Client: My target is a bacterial DUF4440 domain-containing protein, possibly just one domain of it. What is the site like?

Consultant: It is mostly beta strands and adjoining loops, with hydrophobic side chains bordered by polar ones.

Client: Here is the target: MAAHRPEECDLHIFDAIKTKDLEAAVALYETNATFFLESGEVATGQAAIREALRGWMALEDPQFTTPLQVFFNADQDLAILRGSWTAIAKGPDGAPTKIAGKNIEVVRRQPDGTWRFVIDHPRGAD

And the starting minibinder, our first reference: NRASPEERAEYEREIERLERRAERKGLSPRIRRLFEIVVRFARQPLGRNADAVEAAFPLLESLLDS

Predicted structure:
């Protein structure tokens, strides 16, 4: 499930969460991408990002609550994405808890014309 | 939406301040490369779209704090 437009990187991440397809999610990232963790630390590179994404794969009903914004650079080979999202997480007692965030990402056009994350910050615009 | 001359000057001052913070912090080579990518992005639309420039600032802050 490759992204053919920048915003599809975000849409396909939520599709991967809905289908619990970890490798589809990992494939949306450049191999040297950086992912911001909930702790404020960063995960860099495919192995670290795969581990970070395992927690995100457990979320239910992920949704973007506003239209994704796309801001291209002059050469149109790089874009910043911004959105607002909700999802349902399991609380400490197993009860569902609604969570929300405002994301910022950098995505880059690949040689084959698809798009991948360079930087993903799920709470970068909070 | 085109930034005013005053807004463009403020954005450039803020970018320069963030660059000085990055220099003092001594970012790792990987984080520095990412920081530079976002700075270039922020400078490219300065005459044309204030929203694009403002989209970059929170990410620059996050890279400095990482």

Consultant: Its second and third helices cover the site. Every structure and outcome we discuss is computed, not measured. Mutated residues are always the binder's, and the partners they touch are the target's.

Client: Take arginine 30 to asparagine with leucine 34 to phenylalanine, in helix two. Arg30 hydrogen-bonds to the target's Asn32 backbone and touches Thr44; Leu34 contacts Thr34 and Ile119. Does binding rise or fall?

Consultant: It is predicted to fall. Phe34 adds Ala33 and Val118, but Asn30, perhaps too short, loses the hydrogen bond.

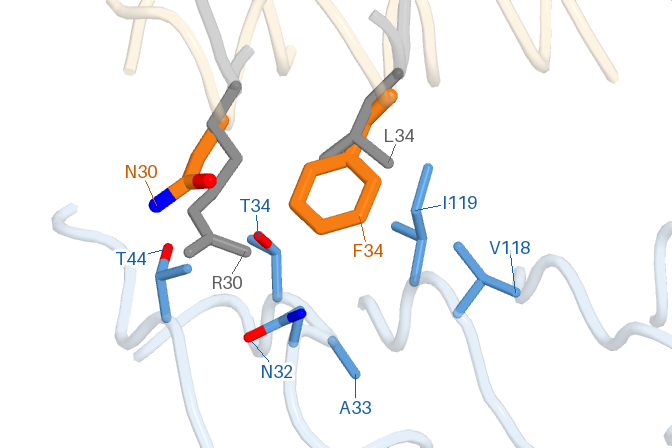
Arginine 30 to asparagine and leucine 34 to phenylalanine near target Asn32 and Thr34, with old side chains gray, new ones orange and target residues blue. The close-ups each come from a single predicted structure, whose polar contacts are dashed; the description keeps to bonds found in a majority of the models.

Client: Is leucine 59 to tryptophan worth it? In helix three, Leu59 rests on Ile104 and Ile119.

Consultant: Probably not; predicted binding drops sharply. No reliable pose emerges, suggesting the large ring does not fit.

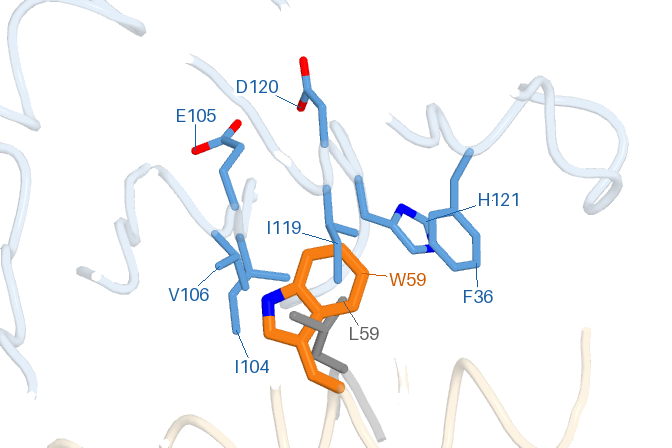
Leucine 59 to tryptophan near target Ile104 and Ile119.

Client: Next door, Pro58 touches Ile104. Does proline 58 to methionine favour the complex?

Consultant: The prediction favours it, so this candidate becomes the reference. Met58 also reaches Ala125, and binder Glu54 forms a salt bridge with Arg82. Longer reach and removing a proline from the helix may both help.

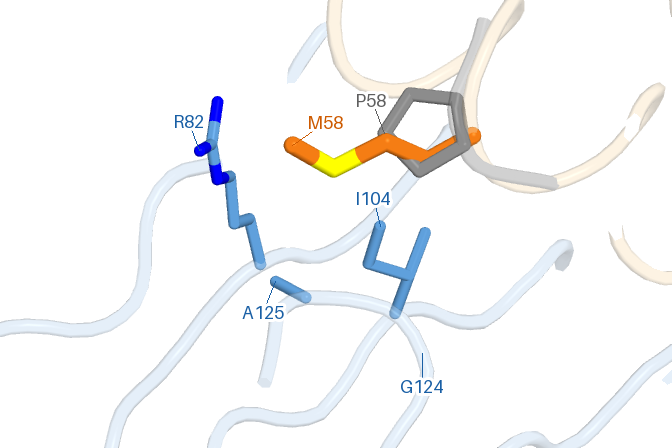
Proline 58 to methionine near target Ile104 and Ala125.

Client: Say we pair leucine 34 to phenylalanine, against Thr34 and Ile119, with arginine 48 to isoleucine, at a loop position without steady contact. Gain or loss?

Consultant: A predicted loss. Phe34 touches more of the target, Ile48 stays free, and the binder shifts. Both Phe34 candidates suffer, so its bulk may be responsible.

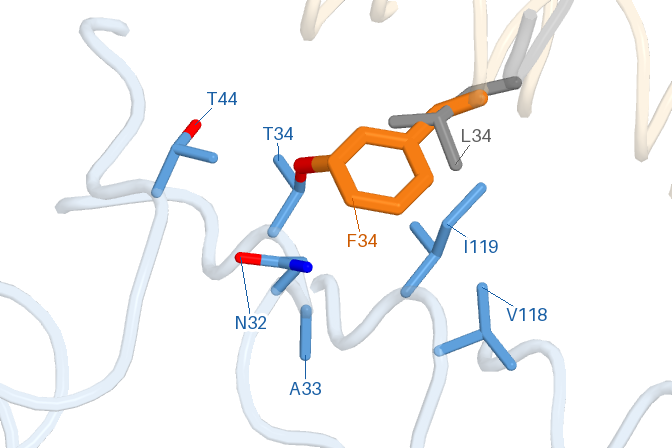
Leucine 34 to phenylalanine near target Thr34 and Ile119.

Client: Asp51 and Ala52, in helix three, both touch Phe71. Is aspartate 51 to glutamate with alanine 52 to phenylalanine better, worse or a tie?

Consultant: Better, as modelled, and both enter the reference. Glu51 hydrogen-bonds to Gln69 and Phe52 covers Phe71 and Ile80, though the Arg82 salt bridge goes. Either mutation could be helping.

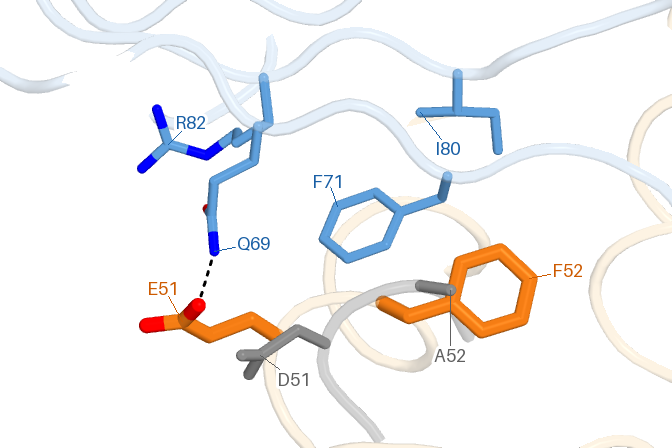
Aspartate 51 to glutamate and alanine 52 to phenylalanine near target Gln69, Phe71 and Ile80.

Client: Would methionine 58 to isoleucine with serine 62 to aspartate raise or lower binding? Met58 touches Ile104 and Ala125; Ser62 touches Phe36 and hydrogen-bonds to His121.

Consultant: Lower it greatly, the prediction says. Ile58 loses Ala125. Asp62 keeps the hydrogen bond, but burying its charge beside Phe36 may be costly.

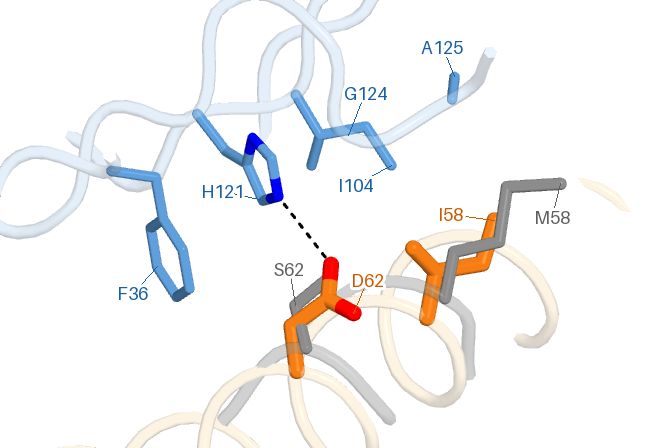
Methionine 58 to isoleucine and serine 62 to aspartate near target Phe36, Ile104 and His121.

Client: What about glutamate 51 to aspartate, phenylalanine 52 to alanine and methionine 58 to isoleucine? Those residues hold Gln69, Phe71, Ile80, Ile104 and Ala125.

Consultant: Little change is expected, so the reference stands. Gln69, Ile80 and Ala125 slip from these positions, but binder Phe41 regains Phe71 and Phe72. Ile58 seems tolerable, which casts suspicion on Asp62 in the previous candidate.

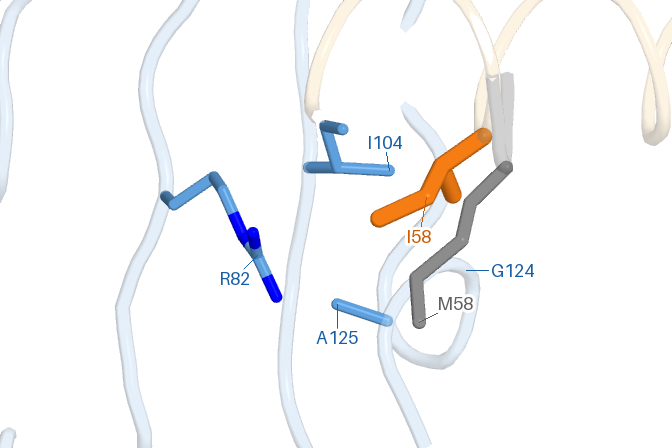
Methionine 58 to isoleucine near target Ile104 and Ala125.

Client: Do arginine 30 to leucine, phenylalanine 52 to leucine and alanine 56 to glycine favour the complex? Arg30 bonds to Asn32, Phe52 covers Phe71 and Ile80, and Ala56 grazes Ile80.

Consultant: It is strongly disfavoured in the prediction, with no dependable pose. Leucine cannot make arginine's hydrogen bond, and glycine may loosen the helix.

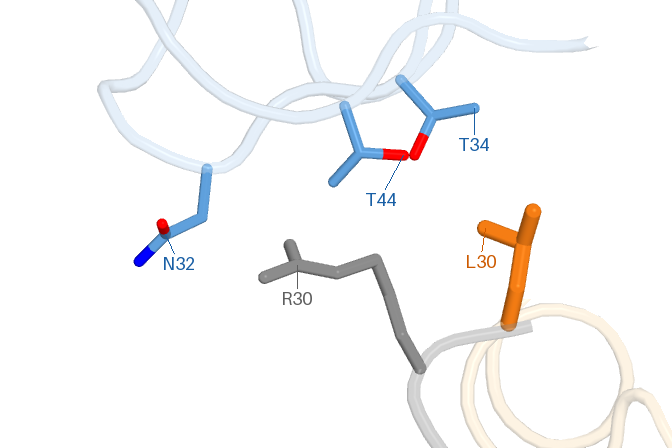
Arginine 30 to leucine, overlaid on the reference pose, near target Asn32 and Thr44.

Client: Say we introduce leucine 34 to serine, alanine 56 to histidine and serine 66 to tryptophan. Leu34 contacts Thr34 and Ile119, Ala56 grazes Ile80, and terminal Ser66 brushes Phe36.

Consultant: A large predicted loss. The binder's placement is uncertain, so contacts cannot identify the cause.

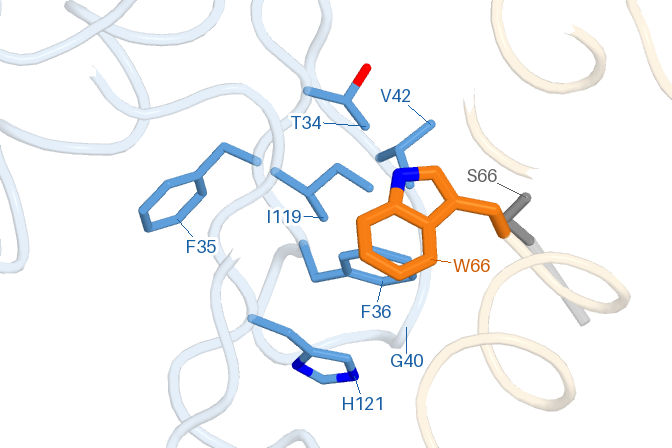
Serine 66 to tryptophan, overlaid on the reference pose, near target Phe36 and Val42.

Client: How would you tag arginine 30 to glutamine, leucine 34 to glutamate and phenylalanine 52 to alanine? The old residues meet Asn32 and Thr44, Thr34 and Ile119, and Phe71 and Ile80, respectively.

Consultant: Better, by prediction; this is the new reference. Gln30 keeps the Asn32 bond, and both it and Glu34 hydrogen-bond to target Thr34, whose hydroxyl plausibly suits polar partners. With Ala52 restored, binder Phe41 recovers Phe71 and Phe72.

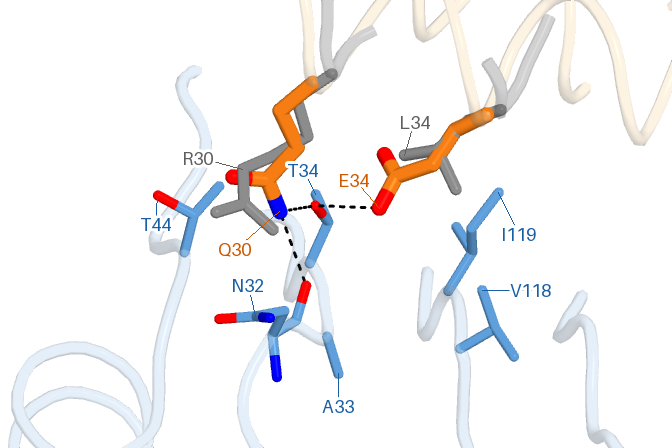
Arginine 30 to glutamine and leucine 34 to glutamate near target Asn32 and Thr34.

Client: Would arginine 33 to glutamate, glutamine 44 to histidine and serine 62 to glutamine raise or lower binding? Arg33 has no steady partner, loop residue Gln44 bonds to Ala74's backbone, and Ser62 meets Phe36 and His121.

Consultant: Raise it, the modelling suggests, so all three join the reference. Gln62 hydrogen-bonds to both His121 and Gly124's backbone, while His44 bonds to Ala74 backbone to backbone. Glu33 makes no steady contact, but replaces a positive charge that initially lay near target Arg108. The credit cannot be divided.

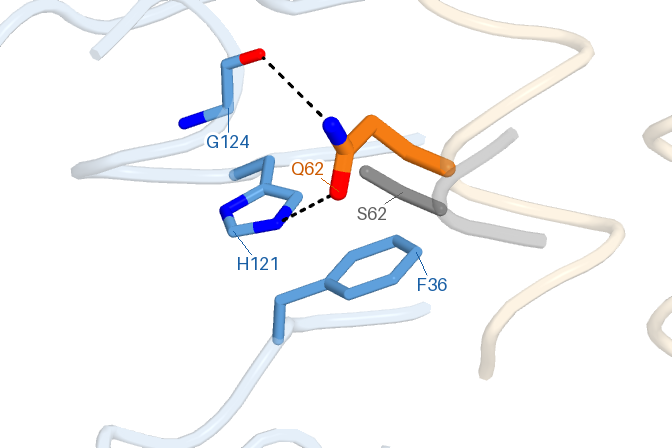
Serine 62 to glutamine near target Phe36, His121 and Gly124.

Client: Is phenylalanine 41 to tyrosine worth it? From helix two, Phe41 nestles among Phe71, Phe72, Asn73, Leu78, Ala79 and Ile80.

Consultant: Probably not; predicted binding falls steeply. Tyr41 bonds to Phe71's backbone but loses Ala79. This largely hydrophobic pocket seems to accommodate a hydroxyl poorly.

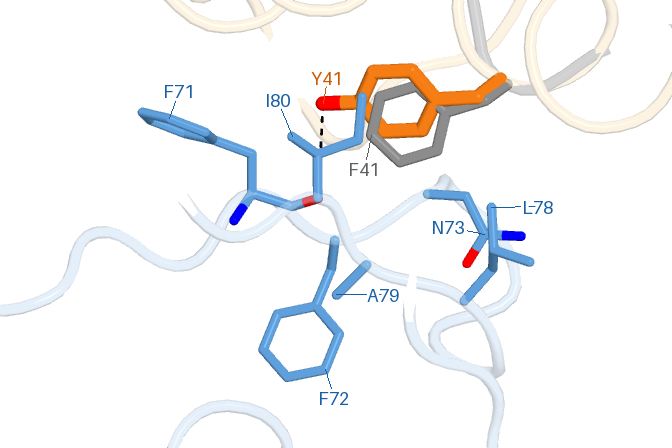
Phenylalanine 41 to tyrosine near target Phe71, Leu78 and Ile80.

Client: Do methionine 58 to isoleucine and leucine 63 to arginine favour the complex? Met58 lies on Arg82, Ile104 and Ala125, Leu63 on Phe36 and Ile119.

Consultant: They are predicted to disfavour it strongly. Ile58 makes only glancing contact, and Arg63 bonds to Thr34 but leaves Ile119. Since Ile58 was tolerated earlier, charge on this hydrophobic patch is the likelier problem.

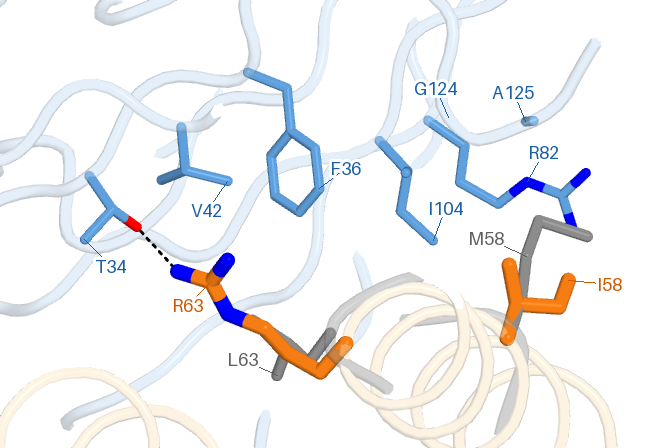
Methionine 58 to isoleucine and leucine 63 to arginine near target Thr34, Phe36 and Ile104.

Client: Say we change phenylalanine 41 to methionine, in its pocket between Phe71 and Ile80. Gain or loss?

Consultant: A computed loss, milder than with tyrosine. Met41 keeps Leu78 and Ile80 but loses Phe71 and Phe72, so the ring's shape probably matters.

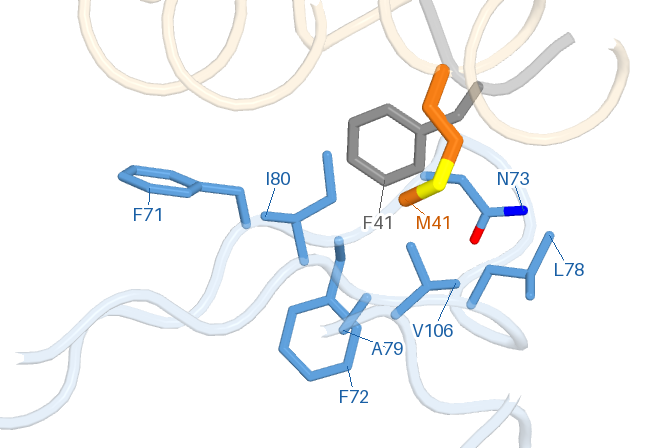
Phenylalanine 41 to methionine near target Phe71, Phe72 and Leu78.

Client: How do isoleucine 37 to glutamate, glutamate 51 to tyrosine and alanine 55 to tyrosine rate? Ile37 touches Leu78, Glu51 now touches Phe71, and Ala55 touches Phe71 and Ile80.

Consultant: Far worse in the prediction, without a trustworthy pose. Charge against Leu78 or crowding around Phe71 could explain it.

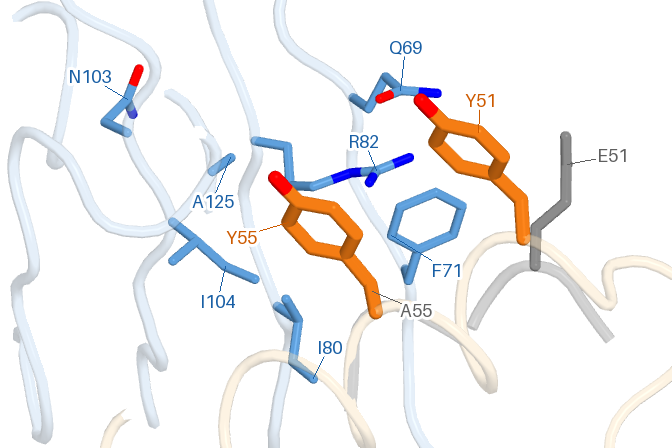
Glutamate 51 to tyrosine and alanine 55 to tyrosine, overlaid on the reference pose, near target Phe71 and Ile80.

Client: Would alanine 52 to glycine with alanine 56 to isoleucine raise or lower binding? Ala52 touches Phe71; Ala56 grazes Ile80.

Consultant: A steep drop is expected. Ile56 settles against Ile80, but Gly52 nearly loses Phe71. Both substitutions may also weaken the helix.

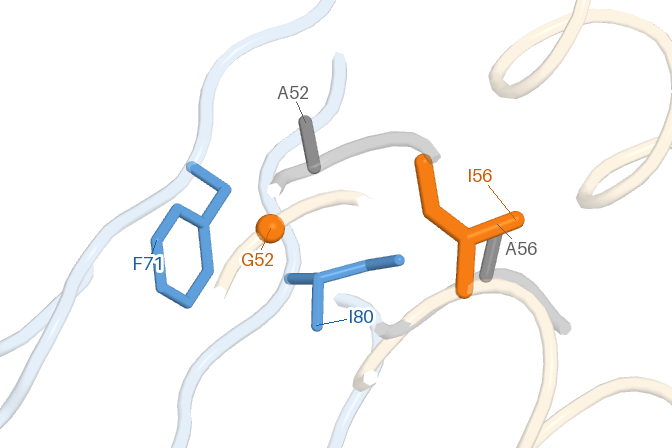
Alanine 52 to glycine and alanine 56 to isoleucine near target Phe71 and Ile80.

Client: Are valine 38 to glycine, phenylalanine 41 to tyrosine and glutamate 51 to glutamine worthwhile? Val38 brushes Val106 and Ile119, Phe41 fills its pocket, and Glu51 touches Phe71.

Consultant: Probably not; predicted binding is much weaker. The binder docks differently, with Tyr41 bonding to His121, Gln51 to Thr34, and Gly38 free. Tyr41 hurts even alone, making it a suspect.

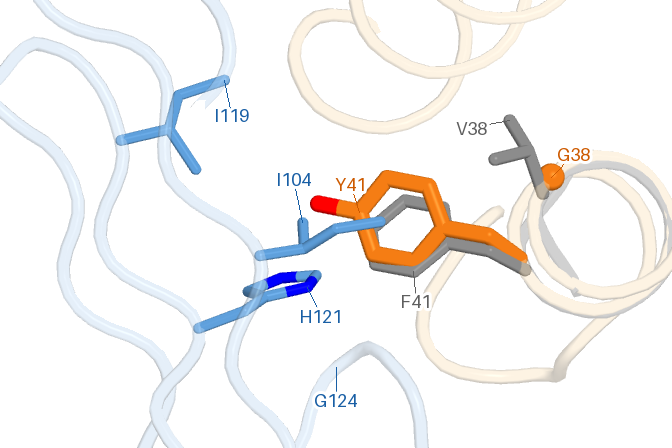
Valine 38 to glycine and phenylalanine 41 to tyrosine, with the reference overlaid on the candidate's pose, near target Ile104 and His121.

Client: Do phenylalanine 41 to tyrosine, glutamate 51 to lysine and alanine 52 to leucine favour the complex? All three old residues touch Phe71.

Consultant: The prediction strongly disfavours it and gives no credible pose. Tyr41 may suffice to explain that.

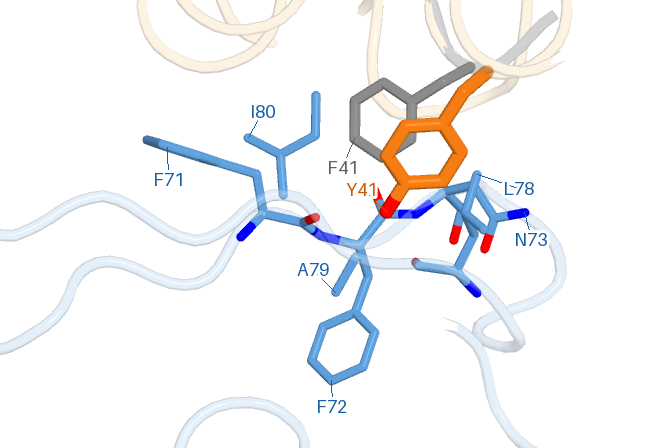
Phenylalanine 41 to tyrosine, overlaid on the reference pose, near target Phe71 and Ile80.

Client: Say we combine glutamine 30 to leucine, now against Thr44, with glutamate 51 to leucine, against Phe71. Gain or loss?

Consultant: A large predicted loss. Both leucines keep those partners, so the contacts do not explain it.

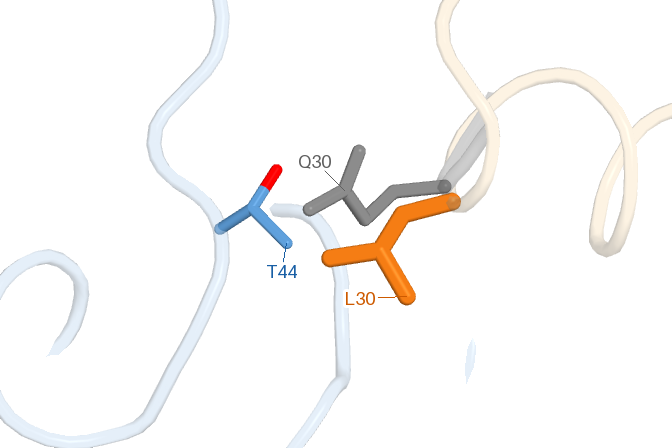
Glutamine 30 to leucine near target Thr44.

Client: Which design comes out best?

Consultant: The reference carrying Gln30, Glu33, Glu34, His44, Glu51, Met58 and Gln62. It has a confidently modelled interface and is predicted to bind far better than the start: NRASPEERAEYEREIERLERRAERKGLSPQIREEFEIVVRFARHPLGRNAEAVEAAFMLLEQLLDS

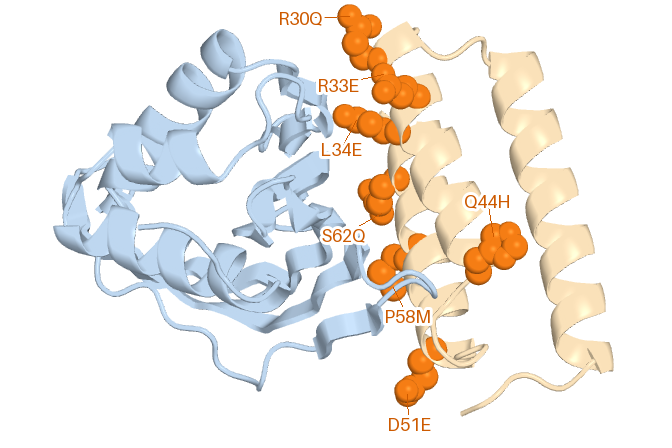
The final complex, with the target pale blue, the binder pale orange and side chains differing from the start as orange spheres.

Client: So what does this target want?

Consultant: The predictions favour a hydrophobic centre: binder Phe41 between target Phe71, Leu78 and Ile80, Ile37 on Leu78, Met58 and Leu59 on Ile104, and Leu63 on Phe36 and Ile119. Alanines at binder positions 52 and 55 suit Phe71, although 52 also accepts phenylalanine.

Around that centre they favour polar side chains with reach: binder Glu34 bonding to target Thr34, Gln62 to His121 and Gly124, and Gln30 and Glu51 at the edges. These arrived in combinations, so their individual value is less certain.

The clearest things to avoid are tyrosine or methionine at binder position 41 and tryptophan at 59. More tentatively, avoid phenylalanine at 34, leucine at 30, charges at 62 or 63, and glycines within the helices.